Editing a minibinder against an acyl carrier protein

The target is an acyl carrier protein from Acidimicrobiales.

Target sequence: MSDDTFAWVRAQLAGVLGLPEDDIARGSRLADDLDADSIDLIEVVNKAEVAFGIEIPEDDLYDIESVDEFVQLVDARRTDA

Starting binder sequence: MKKKSRKERRKKLRKKFFKRLEELIEELEEMSDEGSEEVEYYLELAKSVLEALEEDEIDDDEALFYLRYISKDVLKFAAEQQ

Predicted complex (target, then binder):
Amino acid sequence: MSDDTFAWVRAQLAGVLGLPEDDIARGSRLADDLDADSIDLIEVVNKAEVAFGIEIPEDDLYDIESVDEFVQLVDARRTDA
Amino acid sequence: MKKKSRKERRKKLRKKFFKRLEELIEELEEMSDEGSEEVEYYLELAKSVLEALEEDEIDDDEALFYLRYISKDVLKFAAEQQ
């Protein structure tokens, strides 16, 4: 499940950011390494909420610094909603 | 690898924000031909947010909140049209 969630998130981030998927690793920092801004992040969050039928509280997003942290947040909501 | 200044990233973010709102308005206008009350609600909201931002009546954080709120439902409407 977390590997499946990572693959999905990586693909969405690649599309939103215009980066090759290979440039995105679990340890990548969203702002510092990928230059993702708040608009980029909410686009991926919205896609995840619609695709998986989940809700991601905005307060949980402020603590997210890395791809793996974002993947864990999405995966947790998918399994436990 | 080129590093962009904080000013350039902020300027780029604001340009993307206006562009994204305008794209959402265009999508909502195309959907409004179906007469959905939800679509009309979000169309009016998006136009109000854009106008308020242009007139400095809301800050970027408030505009980002509305952008997320509106774009999520636009995505839902598009997904339901399979």

All structures and binding effects described here are computed estimates, and only experiments could confirm them.

The first mutant carries p.Ser71Ile and p.Leu75Asn in the binder's third helix, and predicted binding is weaker than for the starting design, our initial baseline. In that design, binder Ser71 hydrogen-bonds to target Asn46, while Leu75 rests against target Asn46 and Lys47. The mutant cannot be placed reliably on the target, so its contacts are unknown. Losing either the hydroxyl or the nonpolar leucine could be responsible.

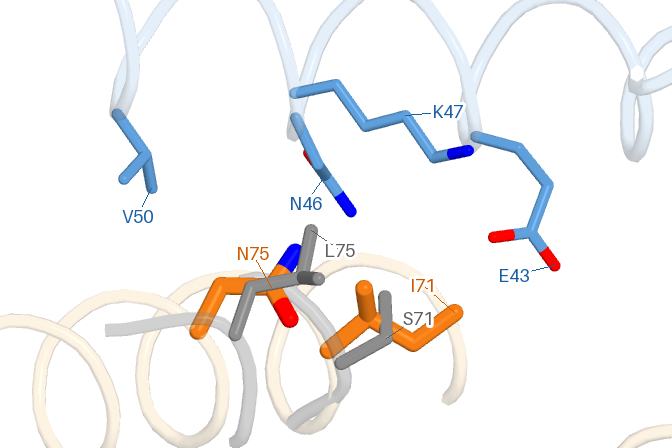
The p.Ser71Ile and p.Leu75Asn edits, with old side chains in gray, new ones in orange, and target Glu43, Asn46, Lys47 and Val50 in blue. These views use one predicted model apiece and draw its polar contacts as dashes; only those that persist from model to model count as bonds in the text.

Combining p.Leu13Tyr with p.Ser71Asn decreases predicted affinity. Leu13, in the binder's first helix, lies against target Asp37 and Ile39. Tyrosine may be too bulky there, or asparagine may not reproduce serine's hydrogen bond, but no dependable model of the complex emerges to tell us.

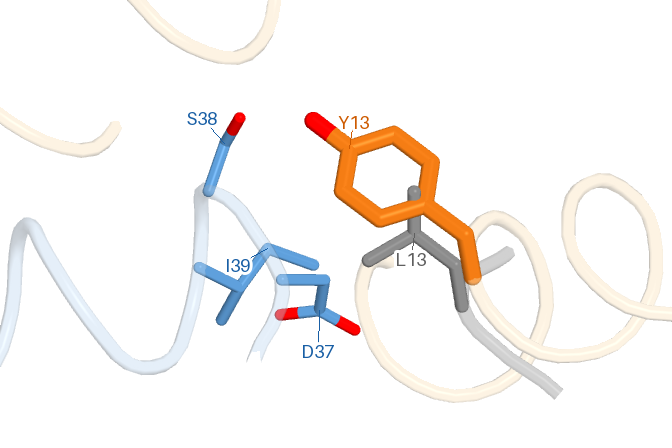
The p.Leu13Tyr edit beside target Asp37, Ser38 and Ile39.

With p.Leu64His and p.Phe65Glu, both in the third helix, predicted binding is reduced. Binder Leu64 covers target Ser38, Ile39 and Ile42, whereas Phe65 only grazes target Glu58. The new arrangement is uncertain, but polar histidine may suit the isoleucines poorly, and glutamate could be repelled by Glu58.

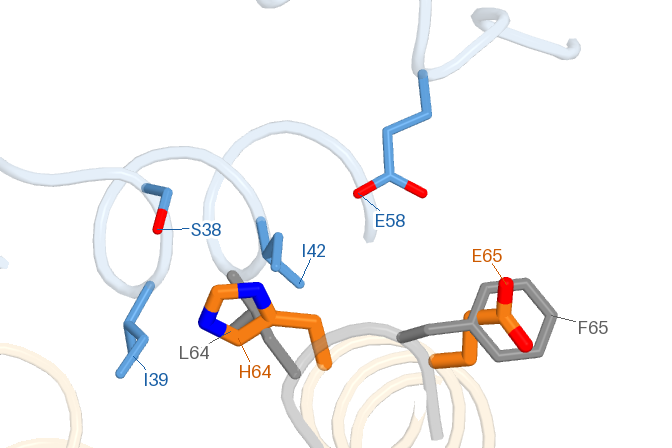
The p.Leu64His and p.Phe65Glu edits with target Ser38, Ile39, Ile42 and Glu58.

The next mutant pairs p.Leu67Ile with p.Leu75Met, and predicted affinity decreases. In the baseline, Leu67 of the third helix touches target Ile39 and Ile42. Both edits preserve nonpolar character, yet the mutant has no well-defined binding position, suggesting that shape matters at one or both sites.

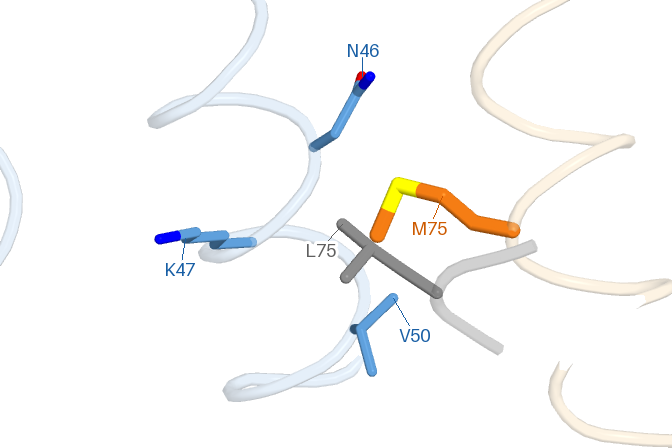
The p.Leu75Met edit near target Asn46, Lys47 and Val50.

On its own, p.Leu75Asn makes predicted binding weaker. Leucine can lie along target Asn46 and the hydrocarbon stem of Lys47, a role that a polar amide probably fills less well. Although the new contacts are unresolved, this edit is evidently costly without any change at binder position 71.

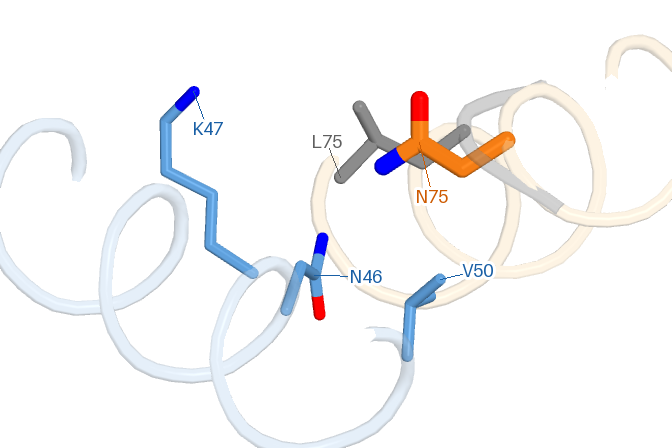
The p.Leu75Asn edit overlaid on the baseline's pose, with target Asn46, Lys47 and Val50.

Predicted binding is reduced when p.Leu75Tyr accompanies p.Lys76Val. Binder Lys76 normally leans on target Val50. No reliable complex is obtained, but valine may be too short to reach that residue, or tyrosine's ring may fit poorly in place of the neighboring leucine.

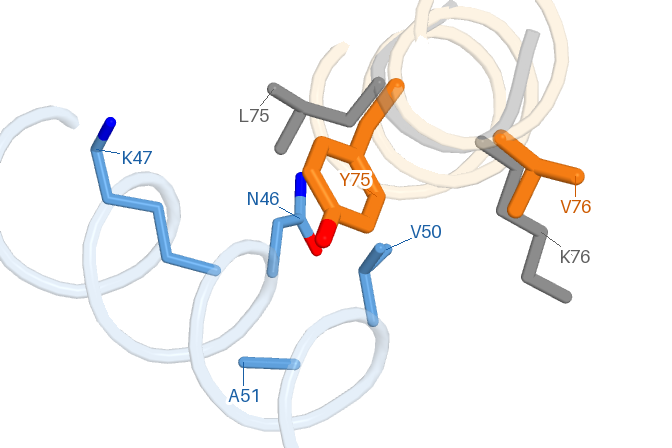
The p.Leu75Tyr and p.Lys76Val edits overlaid on the baseline's pose, with target Asn46, Lys47, Val50 and Ala51.

Together, p.Arg20Tyr and p.Arg68Leu decrease predicted affinity sharply. Arg20, in the binder's first helix, forms a salt bridge with target Glu43. Arg68, in the third, lies against target Ile42, pairs with Glu49 and hydrogen-bonds to the backbone of Ile56, while its own backbone bonds to Asn46. The mutant's placement is unclear, but removing positive charges that face an acidic surface is a plausible cause.

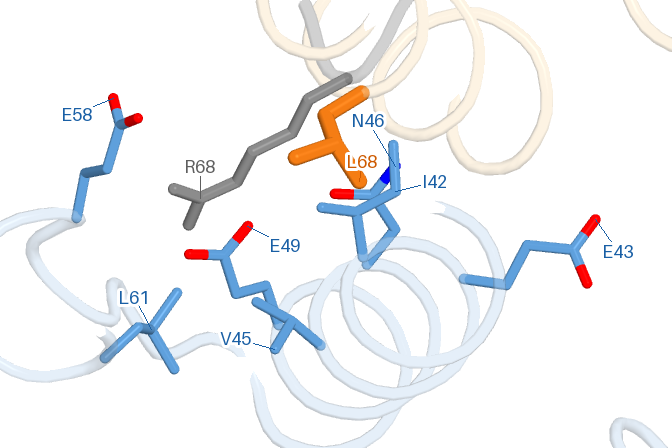
The p.Arg68Leu edit overlaid on the baseline's pose, with target residues including Ile42, Asn46 and Glu49.

The single edit p.Arg68Ala gives weaker predicted binding. Alanine has neither the charge to pair with target Glu49 nor a side-chain donor for the Ile56 backbone, which may explain why this mutant finds no convincing position on the target.

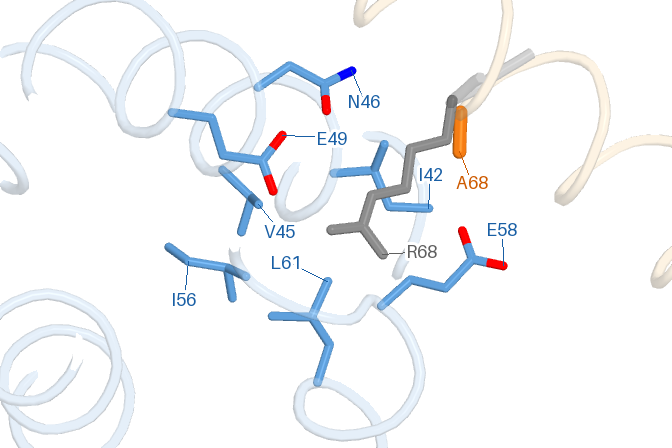
The p.Arg68Ala edit among target residues including Ile42, Asn46, Glu49 and Ile56.

With p.Leu13Met, predicted binding is essentially unchanged. Methionine meets target Asp37 and Ile39 just as leucine does, consistent with an even exchange of similarly sized nonpolar side chains. The starting design remains the baseline.

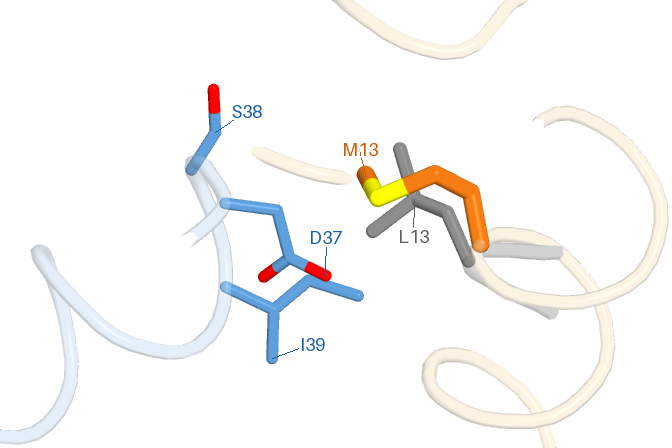
The p.Leu13Met edit beside target Asp37, Ser38 and Ile39.

A mutant bearing p.Arg68Thr and p.Ser71Lys has much weaker predicted binding. Threonine cannot replace arginine's salt bridge to target Glu49, and lysine puts a long chain where a small serine meets target Asn46. No trustworthy geometry results, but adding a positive charge nearby apparently fails to make up for the arginine.

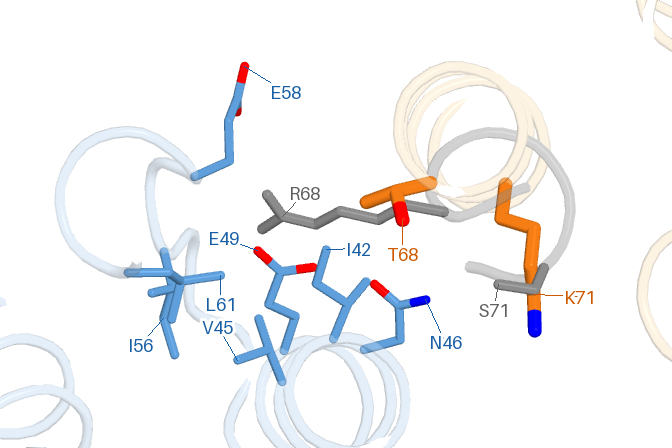
The p.Arg68Thr and p.Ser71Lys edits with target residues including Ile42, Asn46, Glu49 and Ile56.

When p.Leu13Met is joined by p.Lys16Arg, predicted affinity increases, and this mutant becomes the baseline. Lys16, in the binder's first helix, forms salt bridges with target Asp37 and Asp40. Arginine keeps them and also settles against Asp37 and Ile39, while Met13 retains leucine's contacts. Since p.Leu13Met alone is neutral, the gain probably comes from arginine, whose broad, flat end offers packing surface as well as charge.

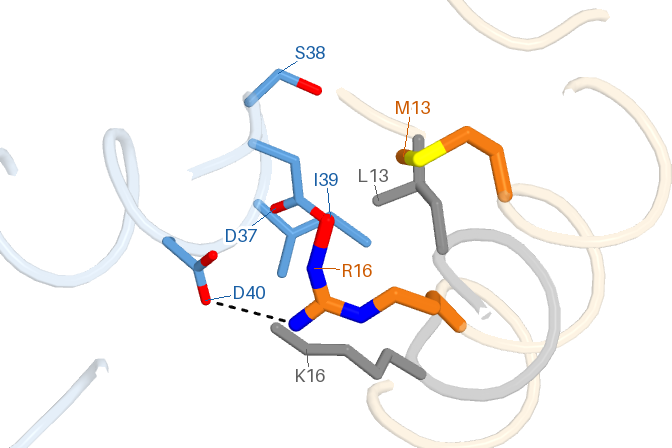
The p.Leu13Met and p.Lys16Arg edits with target Asp37, Ser38, Ile39 and Asp40.

Introducing p.Arg16Ala and p.Lys72Ser into this baseline greatly reduces predicted binding. Lys72, in the binder's third helix, runs alongside target Asn46 and Glu49 and forms a salt bridge with the latter. The mutant's contacts cannot be assigned, but short, neutral side chains would give up charge pairing on both helices. Their separate costs are unknown.

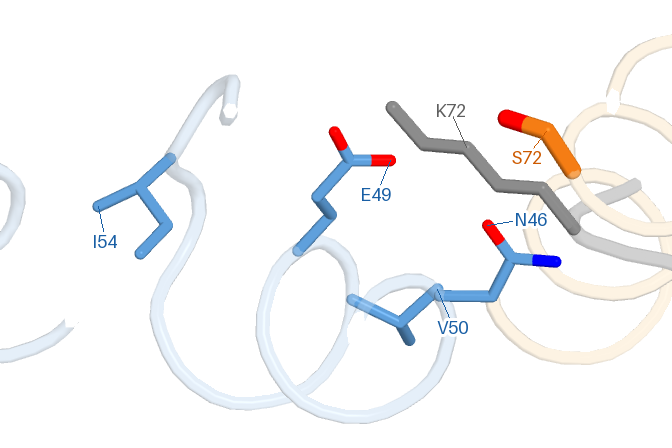
The p.Lys72Ser edit near target Asn46, Glu49, Val50 and Ile54.

The edit p.Met1Ser, in the loop at the binder's amino terminus, improves predicted binding and is carried forward. Neither residue makes a lasting contact with the target, and elsewhere binder Ser71 loses its hydrogen bond to target Asn46. The contacts do not explain this gain.

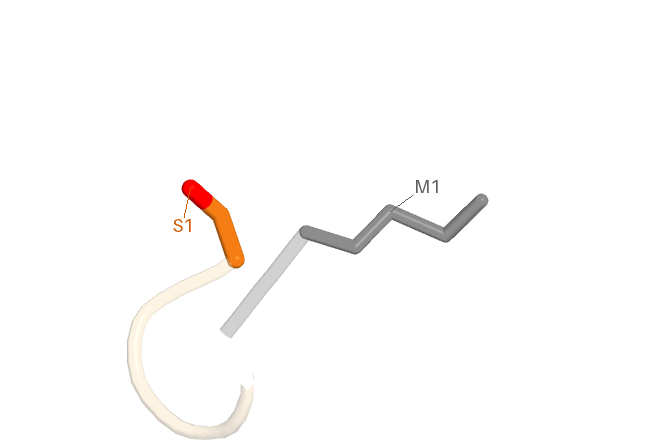
The p.Met1Ser edit, with the old binder overlaid on the new pose and no target residue near enough to draw.

Applied to the updated baseline, p.Arg68Ala decreases predicted affinity steeply. Alanine touches target Ile42 and Glu58, but the salt bridge to Glu49 and the hydrogen bonds to Asn46 and Ile56 disappear. Nearby, binder Lys72 parts from target Asn46, binder Leu75 parts from target Lys47, and binder Ser71 switches its hydrogen bond from target Glu43, its current partner, to Asn46. Arg68 thus appears to help seat this stretch of helix.

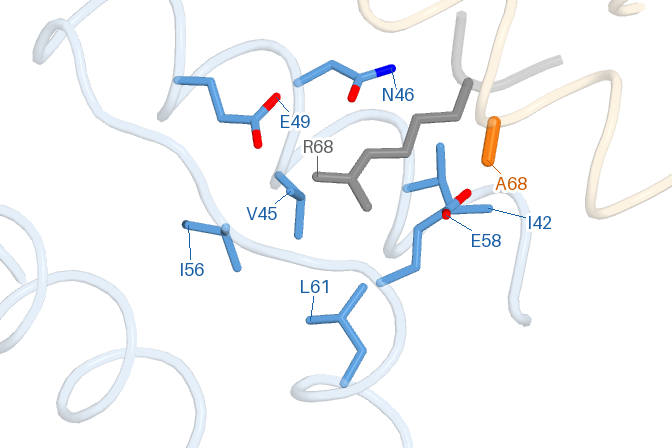
The p.Arg68Ala edit with target residues including Ile42, Glu49, Ile56 and Glu58.

For p.Phe65Met with p.Arg68Glu, predicted binding is far weaker. Binder Phe65 has no persistent target contact in the baseline, so suspicion falls on the charge reversal, which would set an acid opposite target Glu49. This remains an inference, as the edits come together and the bound arrangement is uncertain.

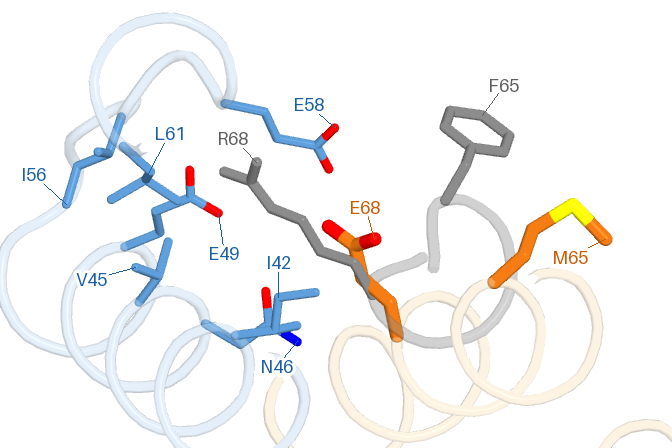
The p.Phe65Met and p.Arg68Glu edits with target residues including Ile42, Glu49 and Glu58.

In the first helix, p.Phe17Met reduces predicted binding. Both side chains contact target Ile39, and binder Ser71 again trades target Glu43 for Asn46. The contacts offer no clear cause, though a rigid aromatic ring may cover isoleucine better than flexible methionine does.

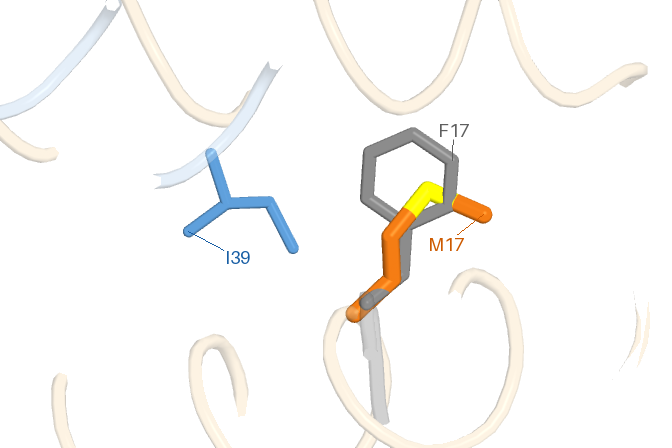
The p.Phe17Met edit beside target Ile39.

Pairing p.Leu67Ile with p.Ser71Gly makes predicted binding stronger, and both edits are kept. Binder Ile67 holds on to target Ile42 but leaves Ile39, while Gly71 gives up serine's hydrogen bond to target Glu43 and only brushes Asn46. Binder Arg20 also loses its salt bridge to Glu43, and binder Leu64 its contact with Ile42. These losses do not account for the improvement. Isoleucine also appears in a weaker mutant, with p.Leu75Met, so its effect may depend on context, and neither edit can be credited alone.

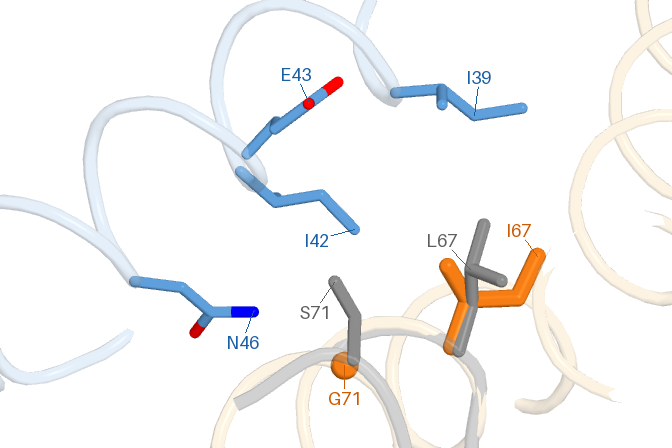
The p.Leu67Ile and p.Ser71Gly edits with target Ile39, Ile42, Glu43 and Asn46.

This mutant is the best design overall, carrying p.Met1Ser, p.Leu13Met, p.Lys16Arg, p.Leu67Ile and p.Ser71Gly. Its predicted binding is far stronger than the starting design's, and its interface is modelled with confidence.

Final binder sequence: SKKKSRKERRKKMRKRFFKRLEELIEELEEMSDEGSEEVEYYLELAKSVLEALEEDEIDDDEALFYIRYIGKDVLKFAAEQQ

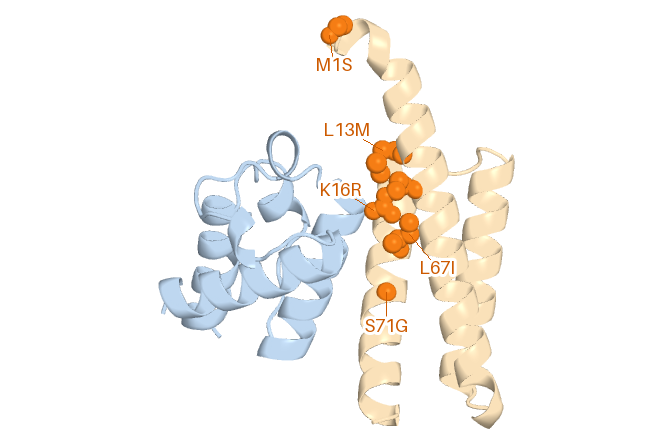
The final complex, with the target in pale blue, the binder in pale orange and side chains that differ from the start as orange spheres.

For this target, the predictions favor a binder that covers Ile39 and Ile42 and meets the surrounding acids with long, positively charged side chains. The clearest case is binder Arg68, which reaches both target Glu49 and the Ile56 backbone. Binder Lys72 also pairs with Glu49, and arginine appears preferable to lysine at binder position 16, opposite target Asp37 and Asp40.

For packing, the predictions favor leucine or methionine at binder position 13 and phenylalanine at 17, which join Arg16 and Arg20 around target Ile39. Along the third helix, the best design sets Leu64 against target Ser38, Ile67 against Ile42, Leu75 against Asn46 and Lys47, and Lys76 against Val50. Binder position 71 seems to suit a small residue and need not form a hydrogen bond, although it is only ever edited alongside another site.

The predictions argue against shortening Arg68 or reversing its charge, replacing Phe17 with methionine, and putting polar asparagine in place of Leu75. With less certainty, because the evidence comes from paired edits, they also discourage enlarging position 71, making Leu64 polar, and removing the binder's other positive charges at the interface.